User: Here are a heme-binding protein from Marinobacter and a minibinder designed against it.

Target: MGSVRMQKFYRTTLAMTENATLQLLDLAVSNAQEAGFEAAIAIVDRSGTLQAFVRMQGAFLVSSELAQKKAITAVGMSAETIELEALLESAEPRVRDGLTKTADFTLVGGGVPLYINEVLVGGVGVSGGSEEQDQYCAKAVADRCEKLSSL

Starting binder: SMEETMERALAGMSPESRREFKMLLKMYDMQGGKAGPYDLEKLKKIYREIESPEAKRNFIAVARHKGMEELVRELQ

Predicted starting complex, target first:
Amino acid sequence: MGSVRMQKFYRTTLAMTENATLQLLDLAVSNAQEAGFEAAIAIVDRSGTLQAFVRMQGAFLVSSELAQKKAITAVGMSAETIELEALLESAEPRVRDGLTKTADFTLVGGGVPLYINEVLVGGVGVSGGSEEQDQYCAKAVADRCEKLSSL
Amino acid sequence: SMEETMERALAGMSPESRREFKMLLKMYDMQGGKAGPYDLEKLKKIYREIESPEAKRNFIAVARHKGMEELVRELQ
Repeated sequence: MGSVRMQKFYRTTLAMTENATLQLLDLAVSNAQEAGFEAAIAIVDRSGTLQAFVRMQGAFLVSSELAQKKAITAVGMSAETIELEALLESAEPRVRDGLTKTADFTLVGGGVPLYINEVLVGGVGVSGGSEEQDQYCAKAVADRCEKLSSL
Repeated sequence: SMEETMERALAGMSPESRREFKMLLKMYDMQGGKAGPYDLEKLKKIYREIESPEAKRNFIAVARHKGMEELVRELQ
């Protein structure tokens, strides 16, 4: 008879290396260039700590902060930021208001959680284009991130 | 056990569906046992993509345990 409760004081998990986060950042820049817009791009780890960041030349200065908020929100909620308004539709107003007033929380699309081997390893945030452009770019990063386990 | 039932339901899902299902259940719990139309449509999509009859039955069992009566009715 095994116990499913933790009887240990530690666990092992996955974390992105800087090689991974820099490759993902470079992909995001390339995708934004190909789509014809300038972005700020942030990649955070499982704890929401910034791991890689760039503001492309020409991107709005405000995009720097917003990209980071999108990344932190995505990993913090394990959800794409563009979906959060709909996902929280049934929340009591106090819960929804409390979340939106939390530091580094945003409902603006362009934040996507990052997974490797079904383990949540971080988040990416893209800001600078339309909401759809930001989301597309972030999603492409997340798709590539998942494929990194195959290497 | 409900943990075993959950694992059997998850076993019938793609990796993407598994992470979405887990996230949707957390959102349901956080919202006080509620799911909006968007959440319900995502849950139905996950169910329809399961091929295993056993996994489909376990999905329903999890939904019932969570009190998702509307979802259960719509899937039957």

How does the binder sit?

Reply: Its second helix lays M23, M27 and M30 against a hydrophobic target patch around M77, L87 and L99. The following loop meets target S90 and E92, the third helix meets E83, and binder R18 and R19 pair with target E118 and E146. Every residue we name from 77 upward is the target's; the rest are the binder's. All structures and outcomes here are a model's predictions, plausible but untested.

User: What does R18→D do? R18 forms a salt bridge with target E118.

Reply: It is predicted to weaken binding severely, leaving no reliable pose. Aspartate probably turns attraction into repulsion.

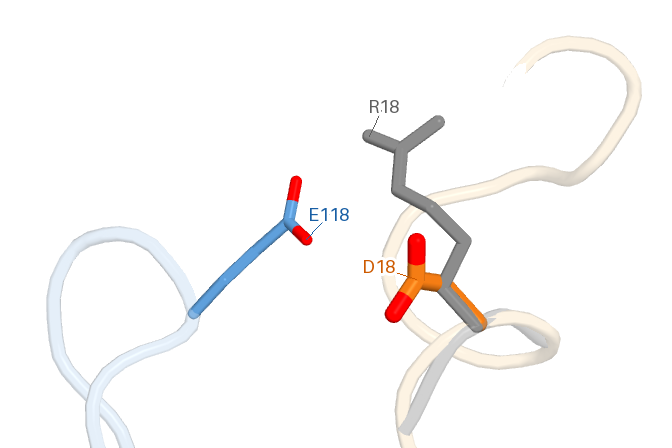
R18→D overlaid on the earlier pose near E118, with the old side chain gray, the new orange and target residues blue. The close-ups each come from a single predicted structure, whose polar contacts are dashed; a bond that most other predictions lack is treated as absent in the text.

User: And A35→S, where the loop grazes target S90?

Reply: This is predicted to be very damaging, and the binder's placement becomes uncertain. So faint a contact doesn't explain it.

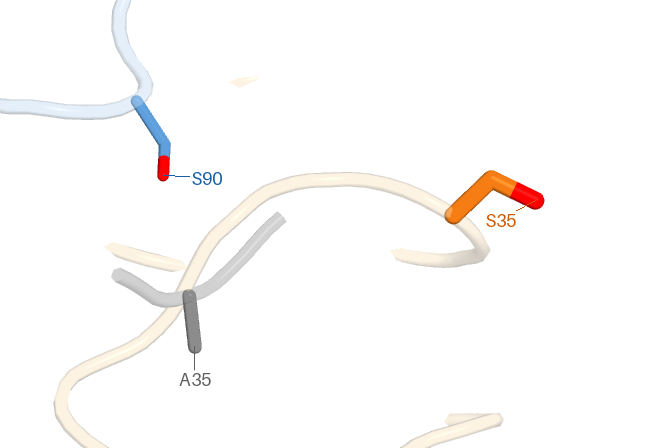
A35→S overlaid on the earlier pose, beside target S90.

User: What about A35→G, beside that same S90?

Reply: Again, much weaker binding is predicted, with no dependable pose. Alanine may help the loop hold its shape.

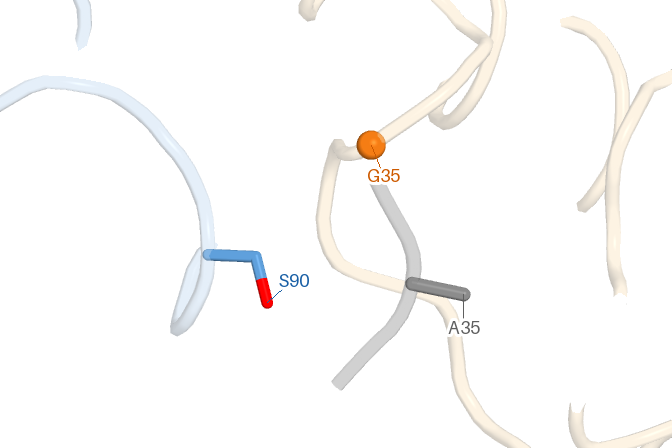
A35→G overlaid on the earlier pose, beside target S90.

User: Take R19→M with M30→L. R19 meets target Y115 and E146; M30 rests on M77 and L99.

Reply: The pair is predicted to be highly damaging. Without a settled pose, neither mutation can be singled out.

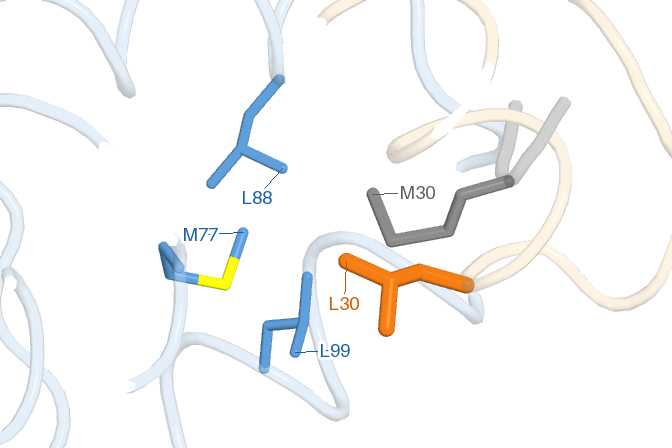
M30→L with target M77, L88 and L99.

User: How does R18→A fare, at the E118 salt bridge?

Reply: It is predicted to weaken binding. A18 makes no lasting contact, but R19 picks up E118. That, and the absence of repulsion, may be why alanine costs less than aspartate.

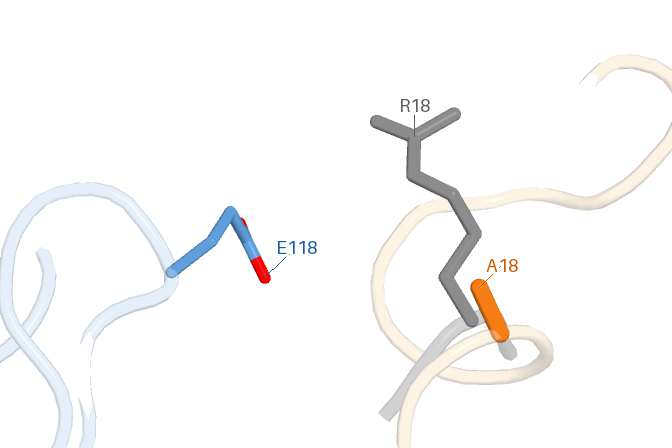
R18→A beside target E118.

User: What about R19→P with K42→A? R19 meets target Y115 and E146, and K42 pairs with E83.

Reply: Binding is predicted to weaken drastically, with no trustworthy pose. Both side chains lose their charge, and proline may also distort the helix.

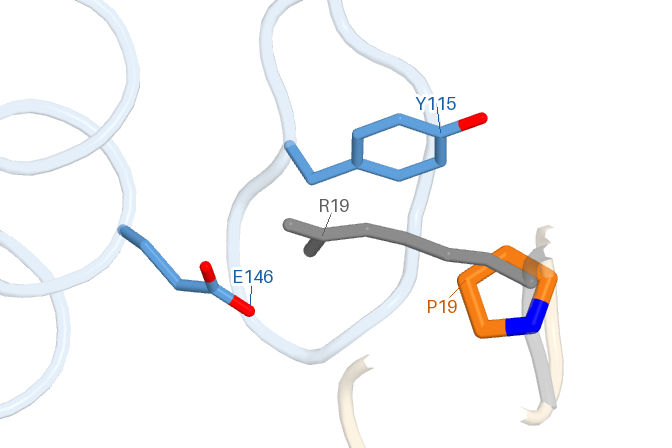
R19→P overlaid on the earlier pose, with target Y115 and E146.

User: And K42→P alone, at the E83 salt bridge?

Reply: That too is predicted to be very damaging, with placement unresolved. Losing the charge and disrupting the helix could both contribute.

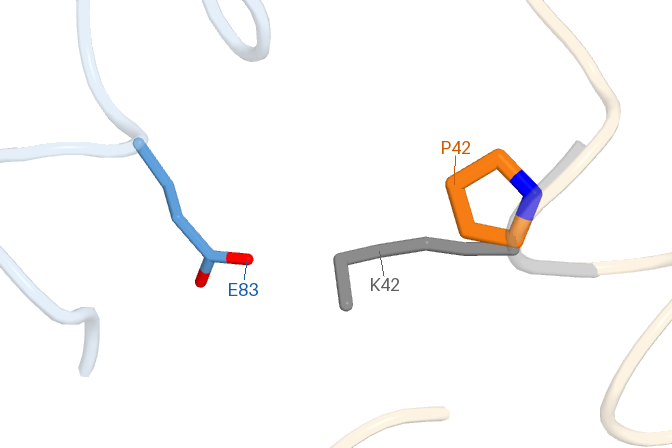
K42→P overlaid on the earlier pose, beside target E83.

User: Suppose M27→F joins R19→M and M30→L. M27 lies on target M77, L87 and L88.

Reply: The prediction is far weaker binding and no convincing pose. Phenylalanine doesn't rescue the pair, though its own effect stays hidden.

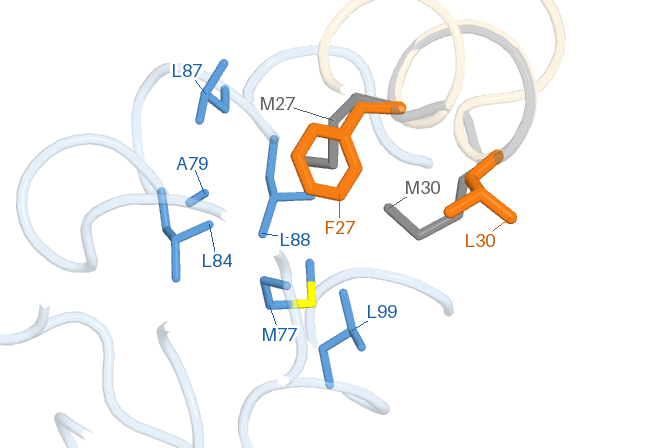
M27→F and M30→L overlaid on the earlier pose, with target M77, A79, L84, L87, L88 and L99.

User: Consider R19→M, Q31→N and H65→Y. R19 meets target Y115 and E146, Q31 hydrogen-bonds to the backbone of L87, S90 and A91, and H65 has no steady contact.

Reply: These are predicted to strengthen binding, making this variant the template, the best design so far and the base for further mutations. M19 lies against Y115 and E118, N31 keeps the L87 bond, and Y65 stays clear. Binder D39 leaves L87, while E20 nears the like-charged E83. The contacts don't obviously explain the gain.

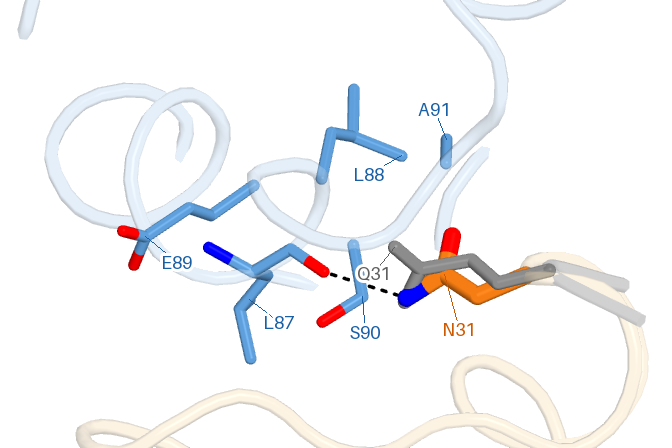
Q31→N with target L87, L88, E89, S90 and A91.

User: What about M27→F on this template, where M27 touches target M77 and L87?

Reply: It is predicted to be advantageous and is carried forward. F27 keeps those contacts and reaches A79, L84 and L88, so the broad ring probably fills this hydrophobic hollow better.

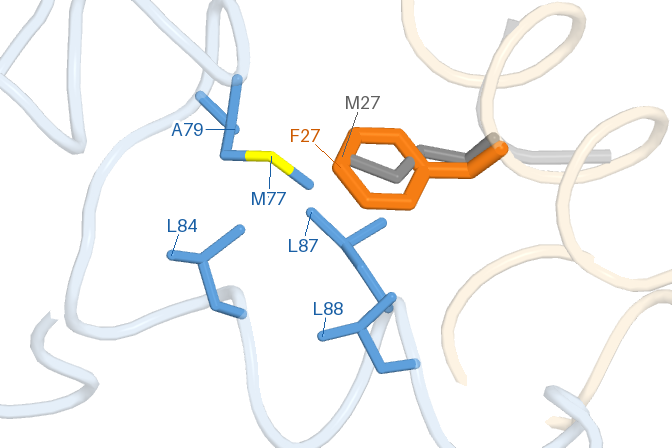
M27→F among target M77, A79, L84, L87 and L88.

User: And N31→D with A35→K? N31 bonds to the backbone of target L87, and A35 brushes S90.

Reply: Together they are predicted to weaken binding sharply, leaving the pose in doubt. Aspartate cannot donate a hydrogen bond to a backbone carbonyl, but the earlier A35 replacements also fare badly, so either could be responsible.

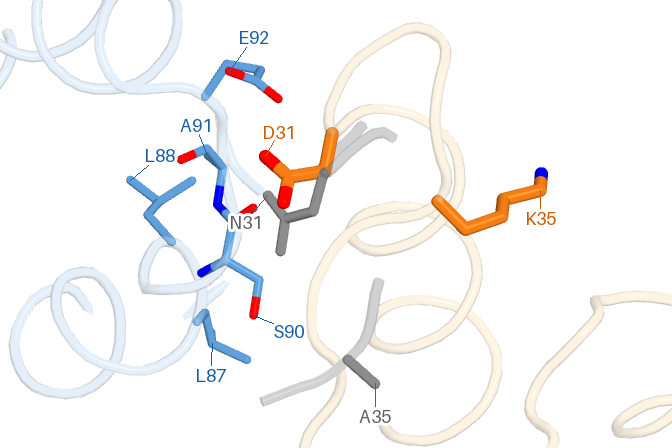
N31→D and A35→K overlaid on the earlier pose, with target L87, L88, S90, A91 and E92.

User: Take P15→Q, N31→T and Y38→H. P15 touches target E118, N31 bonds to L87, and Y38 bonds to E83 while covering A86 and L87.

Reply: Heavy damage to binding is predicted. Q15 still touches E118, but T31 retains only A91, H38 only A86, and binder K34 loses its bond to the S90 backbone. The shorter side chains at 31 and 38 probably loosen the fit.

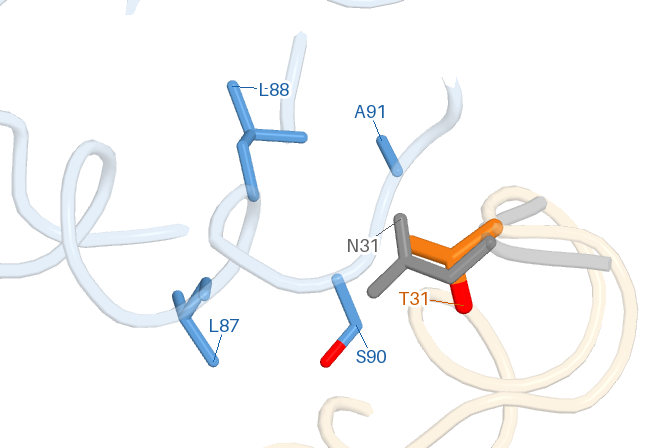
N31→T with target L87, L88, S90 and A91.

User: How about M30→L with D39→M? M30 now rests on target M77, and D39 skims A86 and L87.

Reply: The pair is predicted to strengthen binding and becomes the template. L30 shifts to V95, M39 only grazes L87, and binder Y38 gains a backbone bond to E89. Leucine may suit V95, or shedding a charge near L87 may help. The earlier losses involving M30→L suggest that context matters.

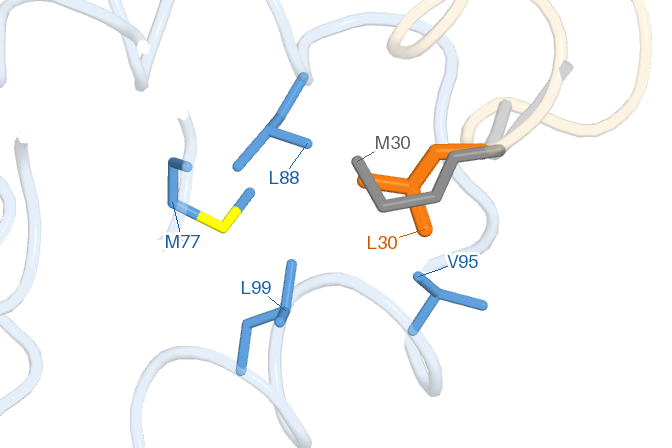
M30→L with target M77, L88, V95 and L99.

User: And F27→L with L30→A? F27 fills the target hollow around L84, and L30 touches V95.

Reply: This is predicted to be severely damaging. L27 reaches only L87, and A30 has no stable contact. Binder M23 gains S78, but N31 and K34 lose contacts with S90. The smaller side chains probably leave the patch underfilled.

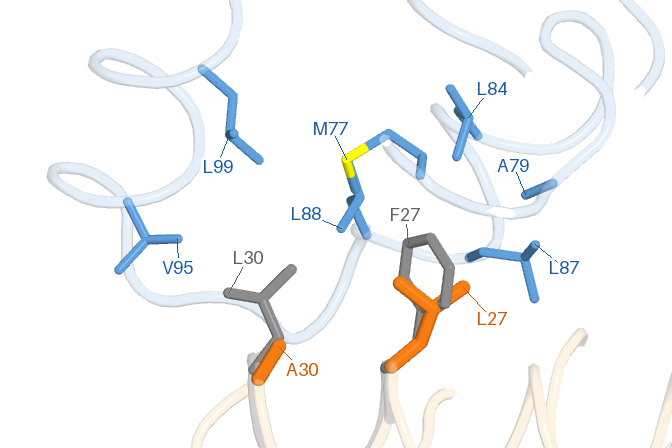
F27→L and L30→A with target M77, A79, L84, L87, L88, V95 and L99.

User: Consider M19→R, N31→L and P37→E. M19 lies on target Y115 and E118, N31 bonds to L87, and P37 brushes E89.

Reply: Weaker binding is predicted. R19 regains E146 and E37 makes a backbone bond to E89, but L31 sits against L88 and A91 without a hydrogen bond. Binder L30 leaves V95, and G36 and Y38 lose their backbone bonds, losses that likely outweigh the gains.

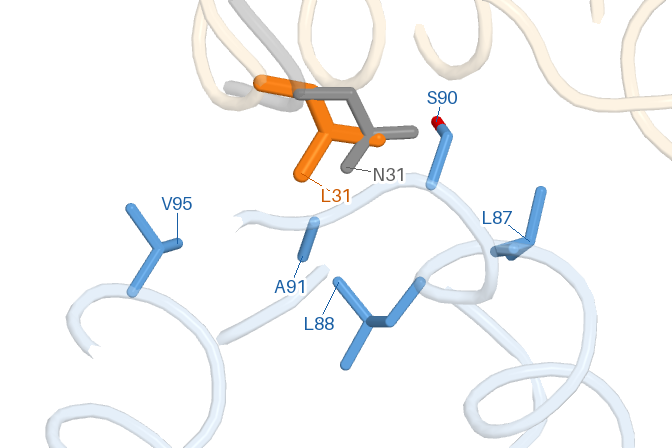
N31→L with target L87, L88, S90, A91 and V95.

User: What about F27→L with G36→N? F27 occupies the hollow, and G36's backbone bonds to target S90.

Reply: They are predicted to weaken binding greatly. L27 again touches only L87. N36 bonds to the A86 backbone instead and N31 gains a bond to S90, while Y38 loses E89. New polar contacts apparently cannot replace the ring's packing, though N36 may itself hurt.

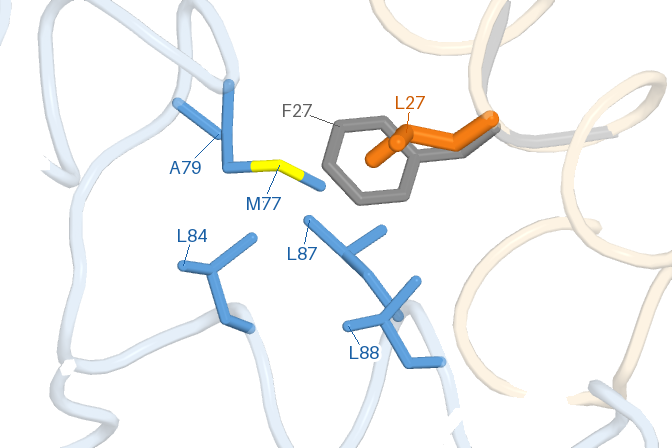
F27→L among target M77, A79, L84, L87 and L88.

User: Take K34→R, P37→D and Y38→F. K34 engages target S90 and E92, P37 brushes E89, and Y38 bonds to E83 and E89.

Reply: These are predicted to be tolerated, with little change, so the template stays. R34 keeps the S90 bond and E92 salt bridge, and D37 makes no lasting contact. F38 loses the hydrogen bonds yet still covers E83, A86 and L87, suggesting the ring matters more than the hydroxyl.

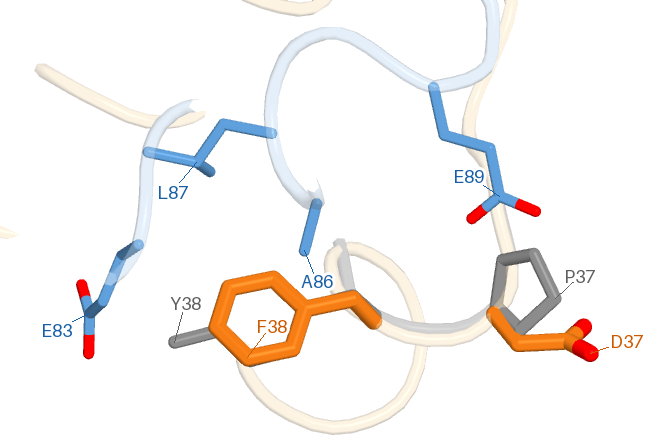
Y38→F and P37→D with target E83, A86, L87 and E89.

User: And G36→M with M39→S? G36 bonds to target S90, and M39 grazes L87.

Reply: A steep loss of binding is predicted, with no credible pose. The loop may need glycine's flexibility, although M39→S could contribute.

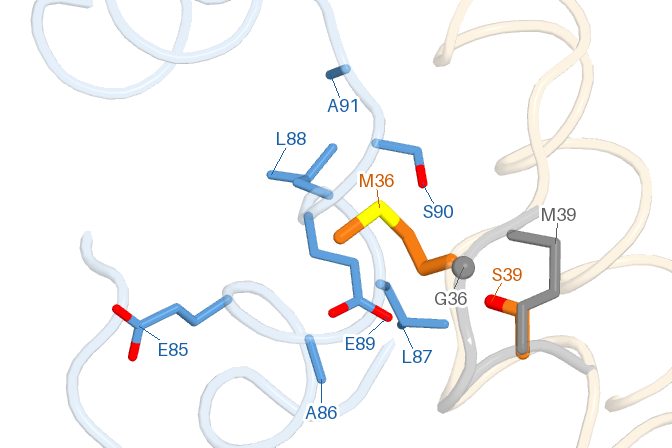
G36→M and M39→S overlaid on the earlier pose, with target E85 through A91.

User: What about P15→L, M23→F and Y38→K? P15 touches target E118, M23 meets A79 and L87, and Y38 covers E83, A86 and L87.

Reply: The set is predicted to be very damaging, and the binder finds no clear placement. Losing the ring at 38 or crowding at 23 could be the cause.

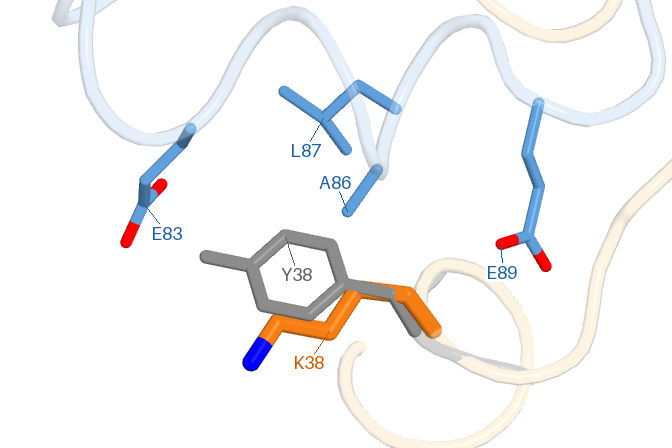
Y38→K with target E83, A86, L87 and E89.

User: Which design comes out best?

Reply: The template carrying R19→M, M27→F, M30→L, Q31→N, D39→M and H65→Y. It is predicted to bind far better than the start, with a confidently modelled interface.

Final binder: SMEETMERALAGMSPESRMEFKMLLKFYDLNGGKAGPYMLEKLKKIYREIESPEAKRNFIAVARYKGMEELVRELQ

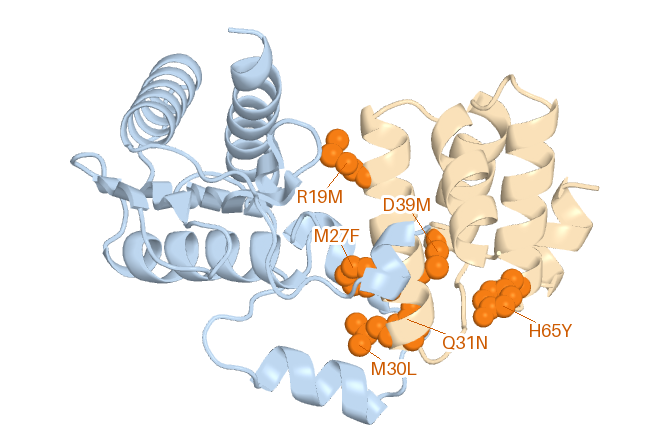
The final complex, with the target pale blue, the binder pale orange and side chains that differ from the start as orange spheres.

User: So what does this target want from a binder?

Reply: The predictions favor a well-filled hydrophobic center: phenylalanine at binder position 27 against target M77, A79, L84, L87 and L88, flanked by M23 and L30. F27 is the only gain traced to a single mutation.

Around it, they favor asparagine at 31 for the L87 backbone, tyrosine or phenylalanine at 38 over A86 and L87, and positive side chains facing target glutamates: R18 for E118, lysine or arginine at 34 for E92, and K42 for E83. Position 19 can manage with methionine against Y115.

They argue against an acid at 18, proline at helix positions 19 and 42, shrinking 27, and replacing A35 or G36, though the evidence for 19, 27 and 36 involves combined mutations.